Q: Which surface of the target does this binder cover? The target is the TRAM domain of tRNA-2-methylthio-N(6)-dimethylallyladenosine synthase from Nostoc punctiforme, and the design is a 90-residue minibinder.

Target: QRYFGRIEEVLVEDQNPKDQTQVMGRTDGNRLTFFSGDIKELKGQLVKVKITEVRPFSLTGQPVE

Starting design: SRLEELIERYKKIIKYIKNPEVGEEAEAMLLQLMLAAGDYERGIKLRPNIEAIQAMIDYLRLYAGDPAAREAQNILIEIKELFEEALRRQ

Structure prediction before any mutation:
């Protein structure tokens, strides 16, 4: 649970193919992270994300800006 | 490429994993693999999460009674080897 409640910077890379309301990318620690957003607006951007759910192989959060 | 072929086989087999929680985590691993493979296609620094791939291999071993989980594990072992070789050349 190192990540729960932390703010991580996520490089946005693609839309989540399983949930088109979310984008996905990797943190500096190379962790897959999802949050609400539109890939057309966010692709290639570094977004600060507060982590609200930790799963063994992914993180989910909310953008803080 | 061999990496793309293995990822496509992984994508197909994980849909048959019986335990839905295991299937859900296997799908998260698929997305990680696709992002890492994208680095390779773009010719940028490869960033596979080797630790996570190994952790998924270990996790799938716990469900080896399910042939789909066993096949997914075997594919990930090969994918890990390919990423490890690519990292050594980088």
């Amino acid at each position: 649970q190192r990540y729960f409640g932390r703010i991580e910077e996520v490089l946005v890379e693609d839309q989540n193919p399983k949930d088109q309301t979310q984008v996905m990318g990797r943190t500096d620690g190379n962790r897959l992270t999802f949050f609400s957003g539109d890939i057309k607006e966010l692709k290639g951007q570094l977004v600060k994300v507060k982590i609200t759910e930790v799963r063994p192989f992914s993180l989910t959060g909310q953008p803080v800006e | 490429s061999r990496l793309e072929e293995l990822i496509e086989r992984y994508k197909k087999i994980i849909k048959y994993i019986k335990n839905p929680e295991v299937g859900e985590e296997a799908e998260a691993m698929l997305l990680q693999l696709m992002l890492a493979a994208g680095d390779y296609e773009r010719g940028i620094k490869l960033r596979p999460n080797i630790e996570a791939i190994q952790a998924m291999i270990d996790y799938l071993r716990l469900y080896a009674g399910d042939p789909a989980a066993r096949e997914a594990q075997n594919i990930l072992i090969e994918i890990k080897e390919l990423f490890e070789e690519a990292l050594r050349r980088q």

A: The binder's second and third helices cover several strands and their adjoining loops. There the target offers hydrophobic M24, L32, F34 and F57 alongside polar E13, K18, R26, N30 and R55. All the structures and binding effects described here are computed, not measured.

Q: Take the best design so far as the template for each variant. What does D39F do?

A: D39, in binder helix 2, forms a salt bridge with target R26 and lies near the like-charged E13. With phenylalanine, predicted binding is far weaker. The variant cannot be placed reliably, so its contacts are unknown, but losing the salt bridge is a plausible cause.

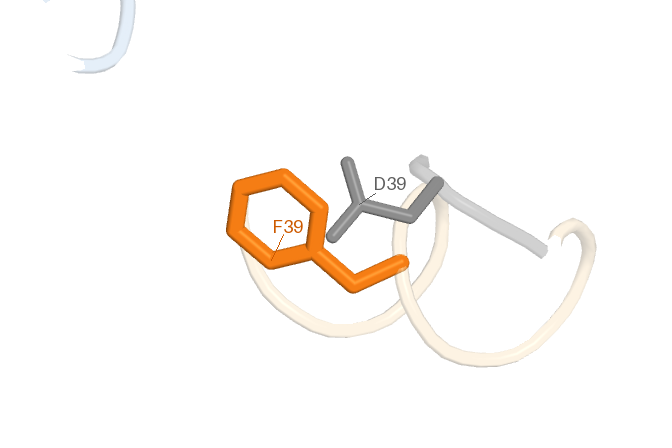
D39F is shown with the old binder laid onto the new pose, the old side chain gray and the new one orange; target residues, blue in other close-ups, are too distant to draw. Here and below, any dashes link polar atoms that lie close in one sampled model; the text counts only contacts that most of the models share.

Q: What about A28M, M29F and P48H together?

A: A28 and M29 in helix 2 rest against target F57, while P48 in helix 3 grazes target N30. Computed binding goes up, and this variant becomes the template. M28 reaches target F34, F29 has no stable partner, and H48 lies against target N30, hydrogen-bonding to it through its own backbone. Binder Q32 shifts its hydrogen bond from the backbone of target F57 to that of N30. The added packing may help, but no single mutation can take the credit.

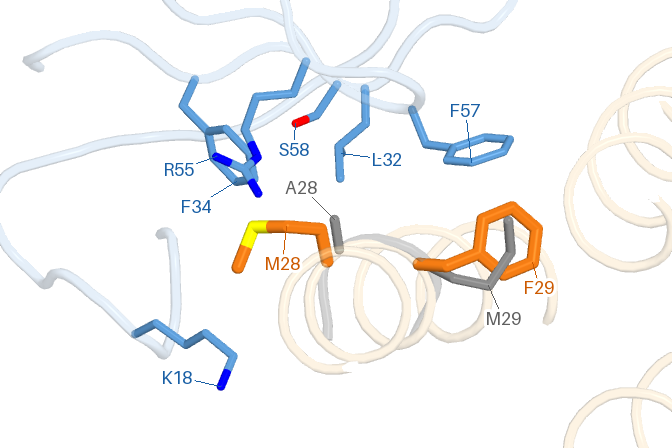
A28M and M29F are shown with target K18, L32, F34, R55, F57 and S58.

Q: How does A52Q fare?

A: A52 in helix 3 only brushes target N30. Predicted binding is about the same, so the template stays. Glutamine hydrogen-bonds to N30, but binder Q32 and K45 lose their bonds to that residue, which suggests an even trade.

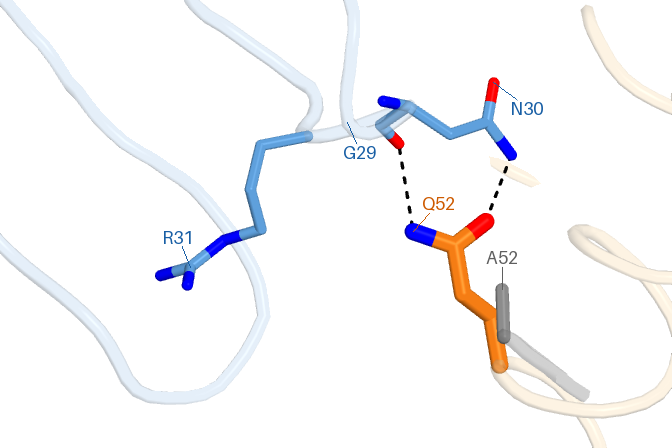
A52Q is shown beside target G29, N30 and R31.

Q: And L35D?

A: L35 in helix 2 nestles against target E13, M24 and R26. The mutation is predicted to impair binding severely, and no reliable arrangement of the complex emerges. Aspartate probably sacrifices hydrophobic packing while bringing a negative charge close to E13.

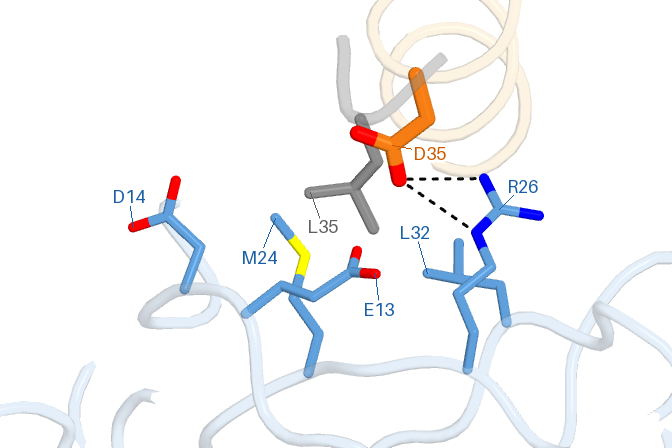
L35D is shown with target E13, D14, M24, R26 and L32.

Q: What happens with A55K?

A: In the template, A55 in helix 3 has only marginal contact with target F57. Computed binding is essentially unchanged, and alanine stays. Lysine makes equally little contact, so the position seems peripheral. Elsewhere, binder E25 gains contact with F57 while binder E24 loses its salt bridge to target R55.

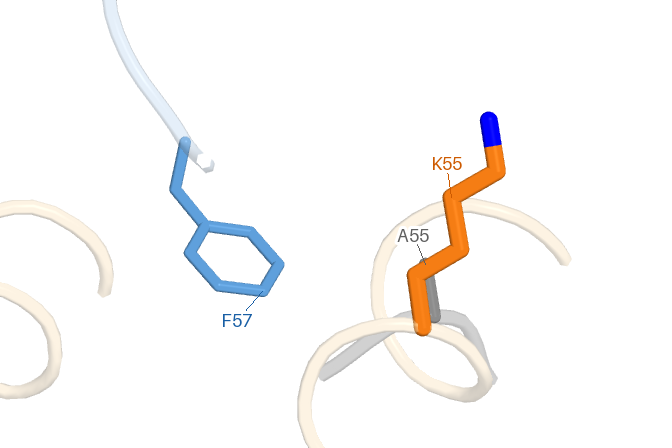
A55K is shown near target F57.

Q: What does N49Q change?

A: N49 in helix 3 hydrogen-bonds to target N30. Computed binding goes down sharply. Glutamine still bonds to N30, but other contacts disappear, including binder E27's salt bridge to target K18 and binder Q32's packing against target L32. The extra methylene may nudge the binder out of position.

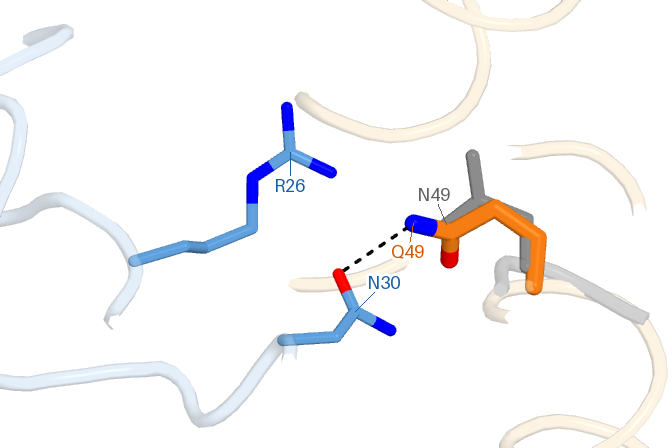
N49Q is shown with target R26 and N30.

Q: How about H48D?

A: H48 sits against target N30 and bonds to it through the binder backbone. Predicted binding is stronger, and D48 joins the template. Aspartate makes the same contacts, so they do not explain the gain. Its charge might suit a region that includes target R26 and R31.

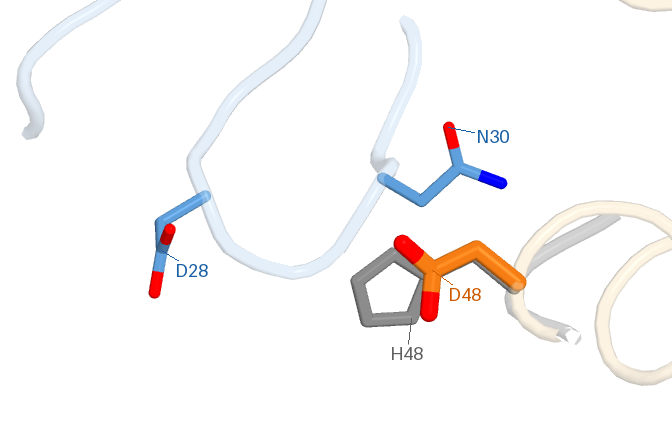
H48D is shown with target D28 and N30.

Q: What does A52Q do on this template?

A: A52 still makes only glancing contact with target N30. This time the mutation is predicted to impair binding, and it is dropped. Glutamine presses against N30 and bonds to its backbone, but binder L35 loses contact with target M24, and binder M28 with target K18. As before, the local gain seems to cost contacts elsewhere.

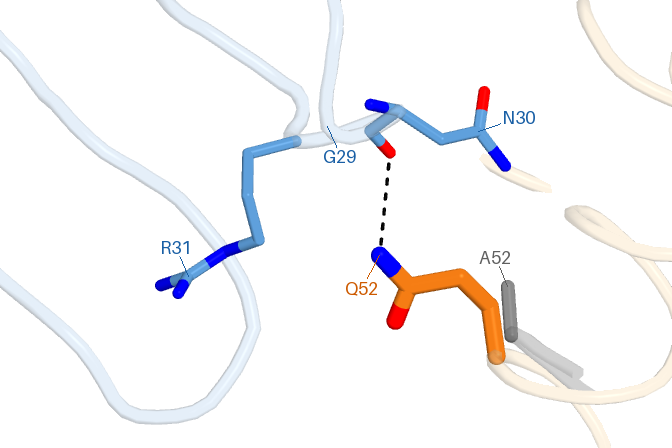
A52Q is shown with target G29, N30 and R31.

Q: What is the outcome for L35R?

A: The template's leucine lies against target E13, M24 and R26. With arginine, predicted binding is much weaker. R35 forms salt bridges with target E13 and D14, yet neither it nor binder L31 stays packed against M24. Since both charged replacements fare badly, this site probably needs a hydrophobic side chain.

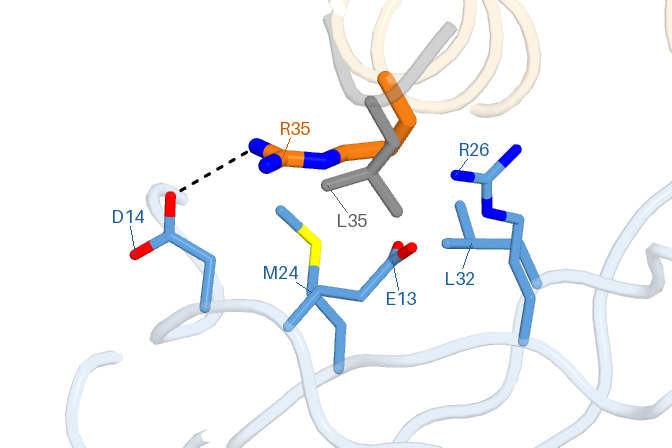
L35R is shown with target E13, D14, M24, R26 and L32.

Q: And D48K?

A: D48 contacts target N30, partly through a hydrogen bond from the binder backbone. Computed binding goes down slightly, so aspartate remains. Lysine keeps those contacts and adds a salt bridge and a hydrogen bond to target D28. A mild preference for negative charge near the target's arginines could outweigh these additions, though that is uncertain.

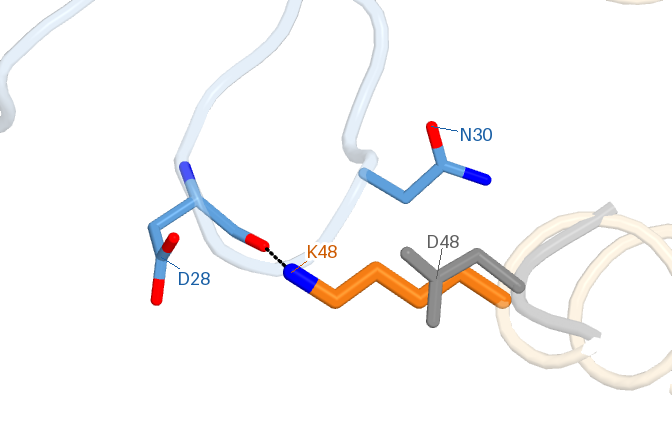
D48K is shown beside target D28 and N30.

Q: What comes of L62Q?

A: L62 in helix 3 has no consistent contact with the target. Predicted binding hardly moves, and leucine is retained. Glutamine finds no partner either, as expected for a position outside the interface.

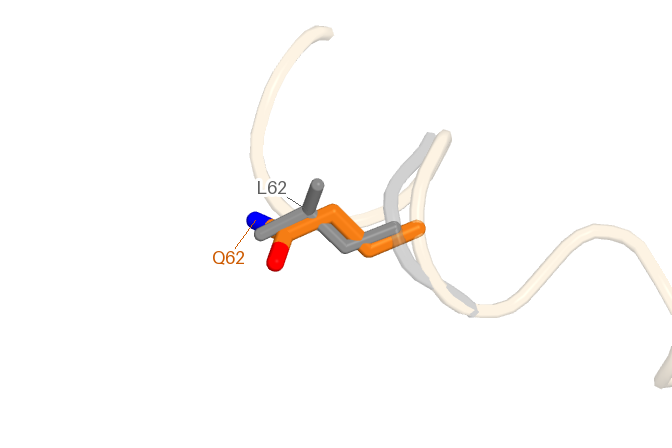
L62Q is shown with no target residue near enough to draw.

Q: What about F29M, which restores the starting residue?

A: F29 only skims target F57. The mutation is predicted to improve binding and is carried forward. M29 has no persistent target contact itself, but binder E25 and M28 now lie against F57, and M28 also reaches target S58. The slimmer, more flexible side chain may let its neighbours settle onto the target. This hints that M29F was not behind the earlier gain.

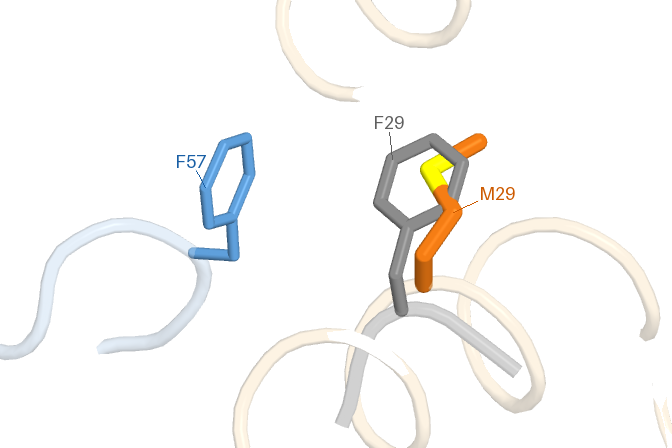
F29M is shown near target F57.

Q: How do Y40H and K45M fare together?

A: Y40 in helix 2 has no regular target partner, and K45, in a binder loop, sits near the like-charged target R26. Predicted binding is slightly weaker, so neither mutation is kept. H40 makes no lasting contact, while M45 leans on target R26 and N30. Removing a repulsion looks helpful, so the contacts leave the decline unexplained, and either mutation could be responsible.

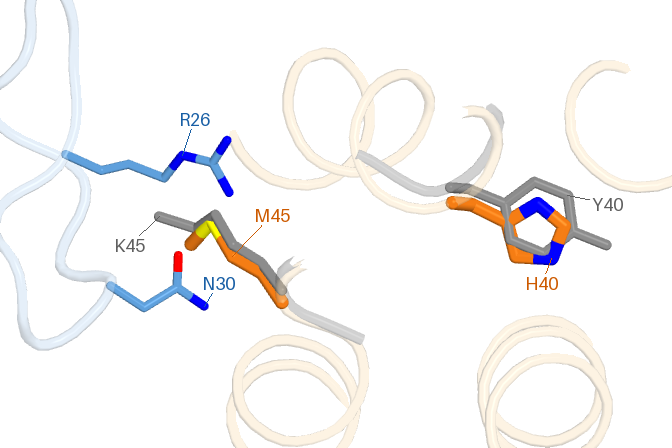
K45M and Y40H are shown with target R26 and N30.

Q: And Q32F combined with A52Q?

A: Q32 in helix 2 hydrogen-bonds to the backbone of target N30, which A52 just grazes. Computed binding goes up, and both mutations enter the template. F32 lies against target R26 and N30, while Q52 makes only faint contact with target N30, R31 and F57. Binder E27 regains its salt bridge to target K18, and binder M29 meets F57. A52Q alone did not help earlier templates, so the aromatic packing is a tempting explanation, but no variant isolates Q32F and the two may cooperate.

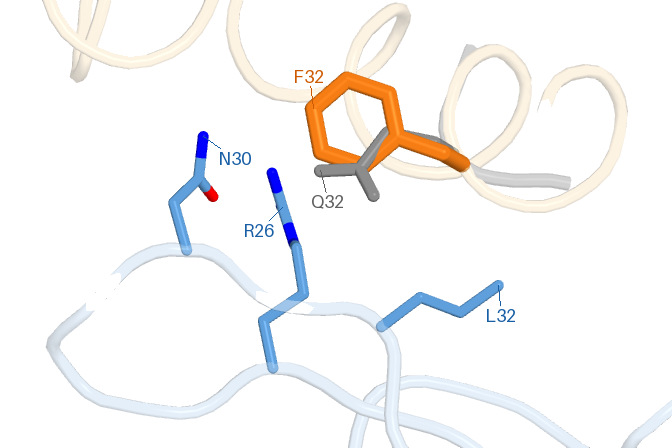
Q32F is shown with target R26, N30 and L32.

Q: Which design is best overall?

A: That last variant, carrying A28M, Q32F, P48D and A52Q relative to the start. Its predicted binding is far stronger than the starting design's, and its interface is modelled with confidence.

Final design: SRLEELIERYKKIIKYIKNPEVGEEAEMMLLFLMLAAGDYERGIKLRDNIEQIQAMIDYLRLYAGDPAAREAQNILIEIKELFEEALRRQ

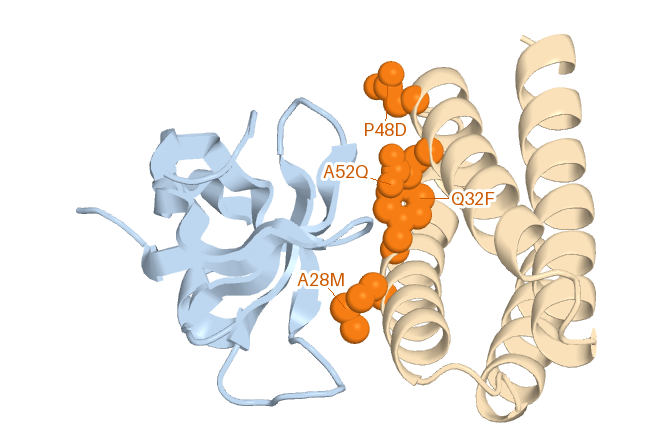
The final complex is shown with the target pale blue, the binder pale orange and the side chains that differ from the start as orange spheres.

Q: What does this target want from a binder?

A: The predictions favor a hydrophobic stripe along helix 2: M28 against target F34 and F57, L31 and L35 over target M24, and F32 beside target R26 and N30. Binder M29, M56 and Y59 also gather around F57.

Around that stripe, they favor acidic side chains facing the target's basic ones, with binder E25, E27 and D39 pairing with R55, K18 and R26 respectively. Near target N30, the short polar residues D48 and N49 do best among those tried.

They argue against a charge at binder position 35, phenylalanine at 39 or 29, and a longer amide at 49. An extra hydrogen bond or salt bridge is no guarantee of stronger predicted binding, especially when packing is lost elsewhere.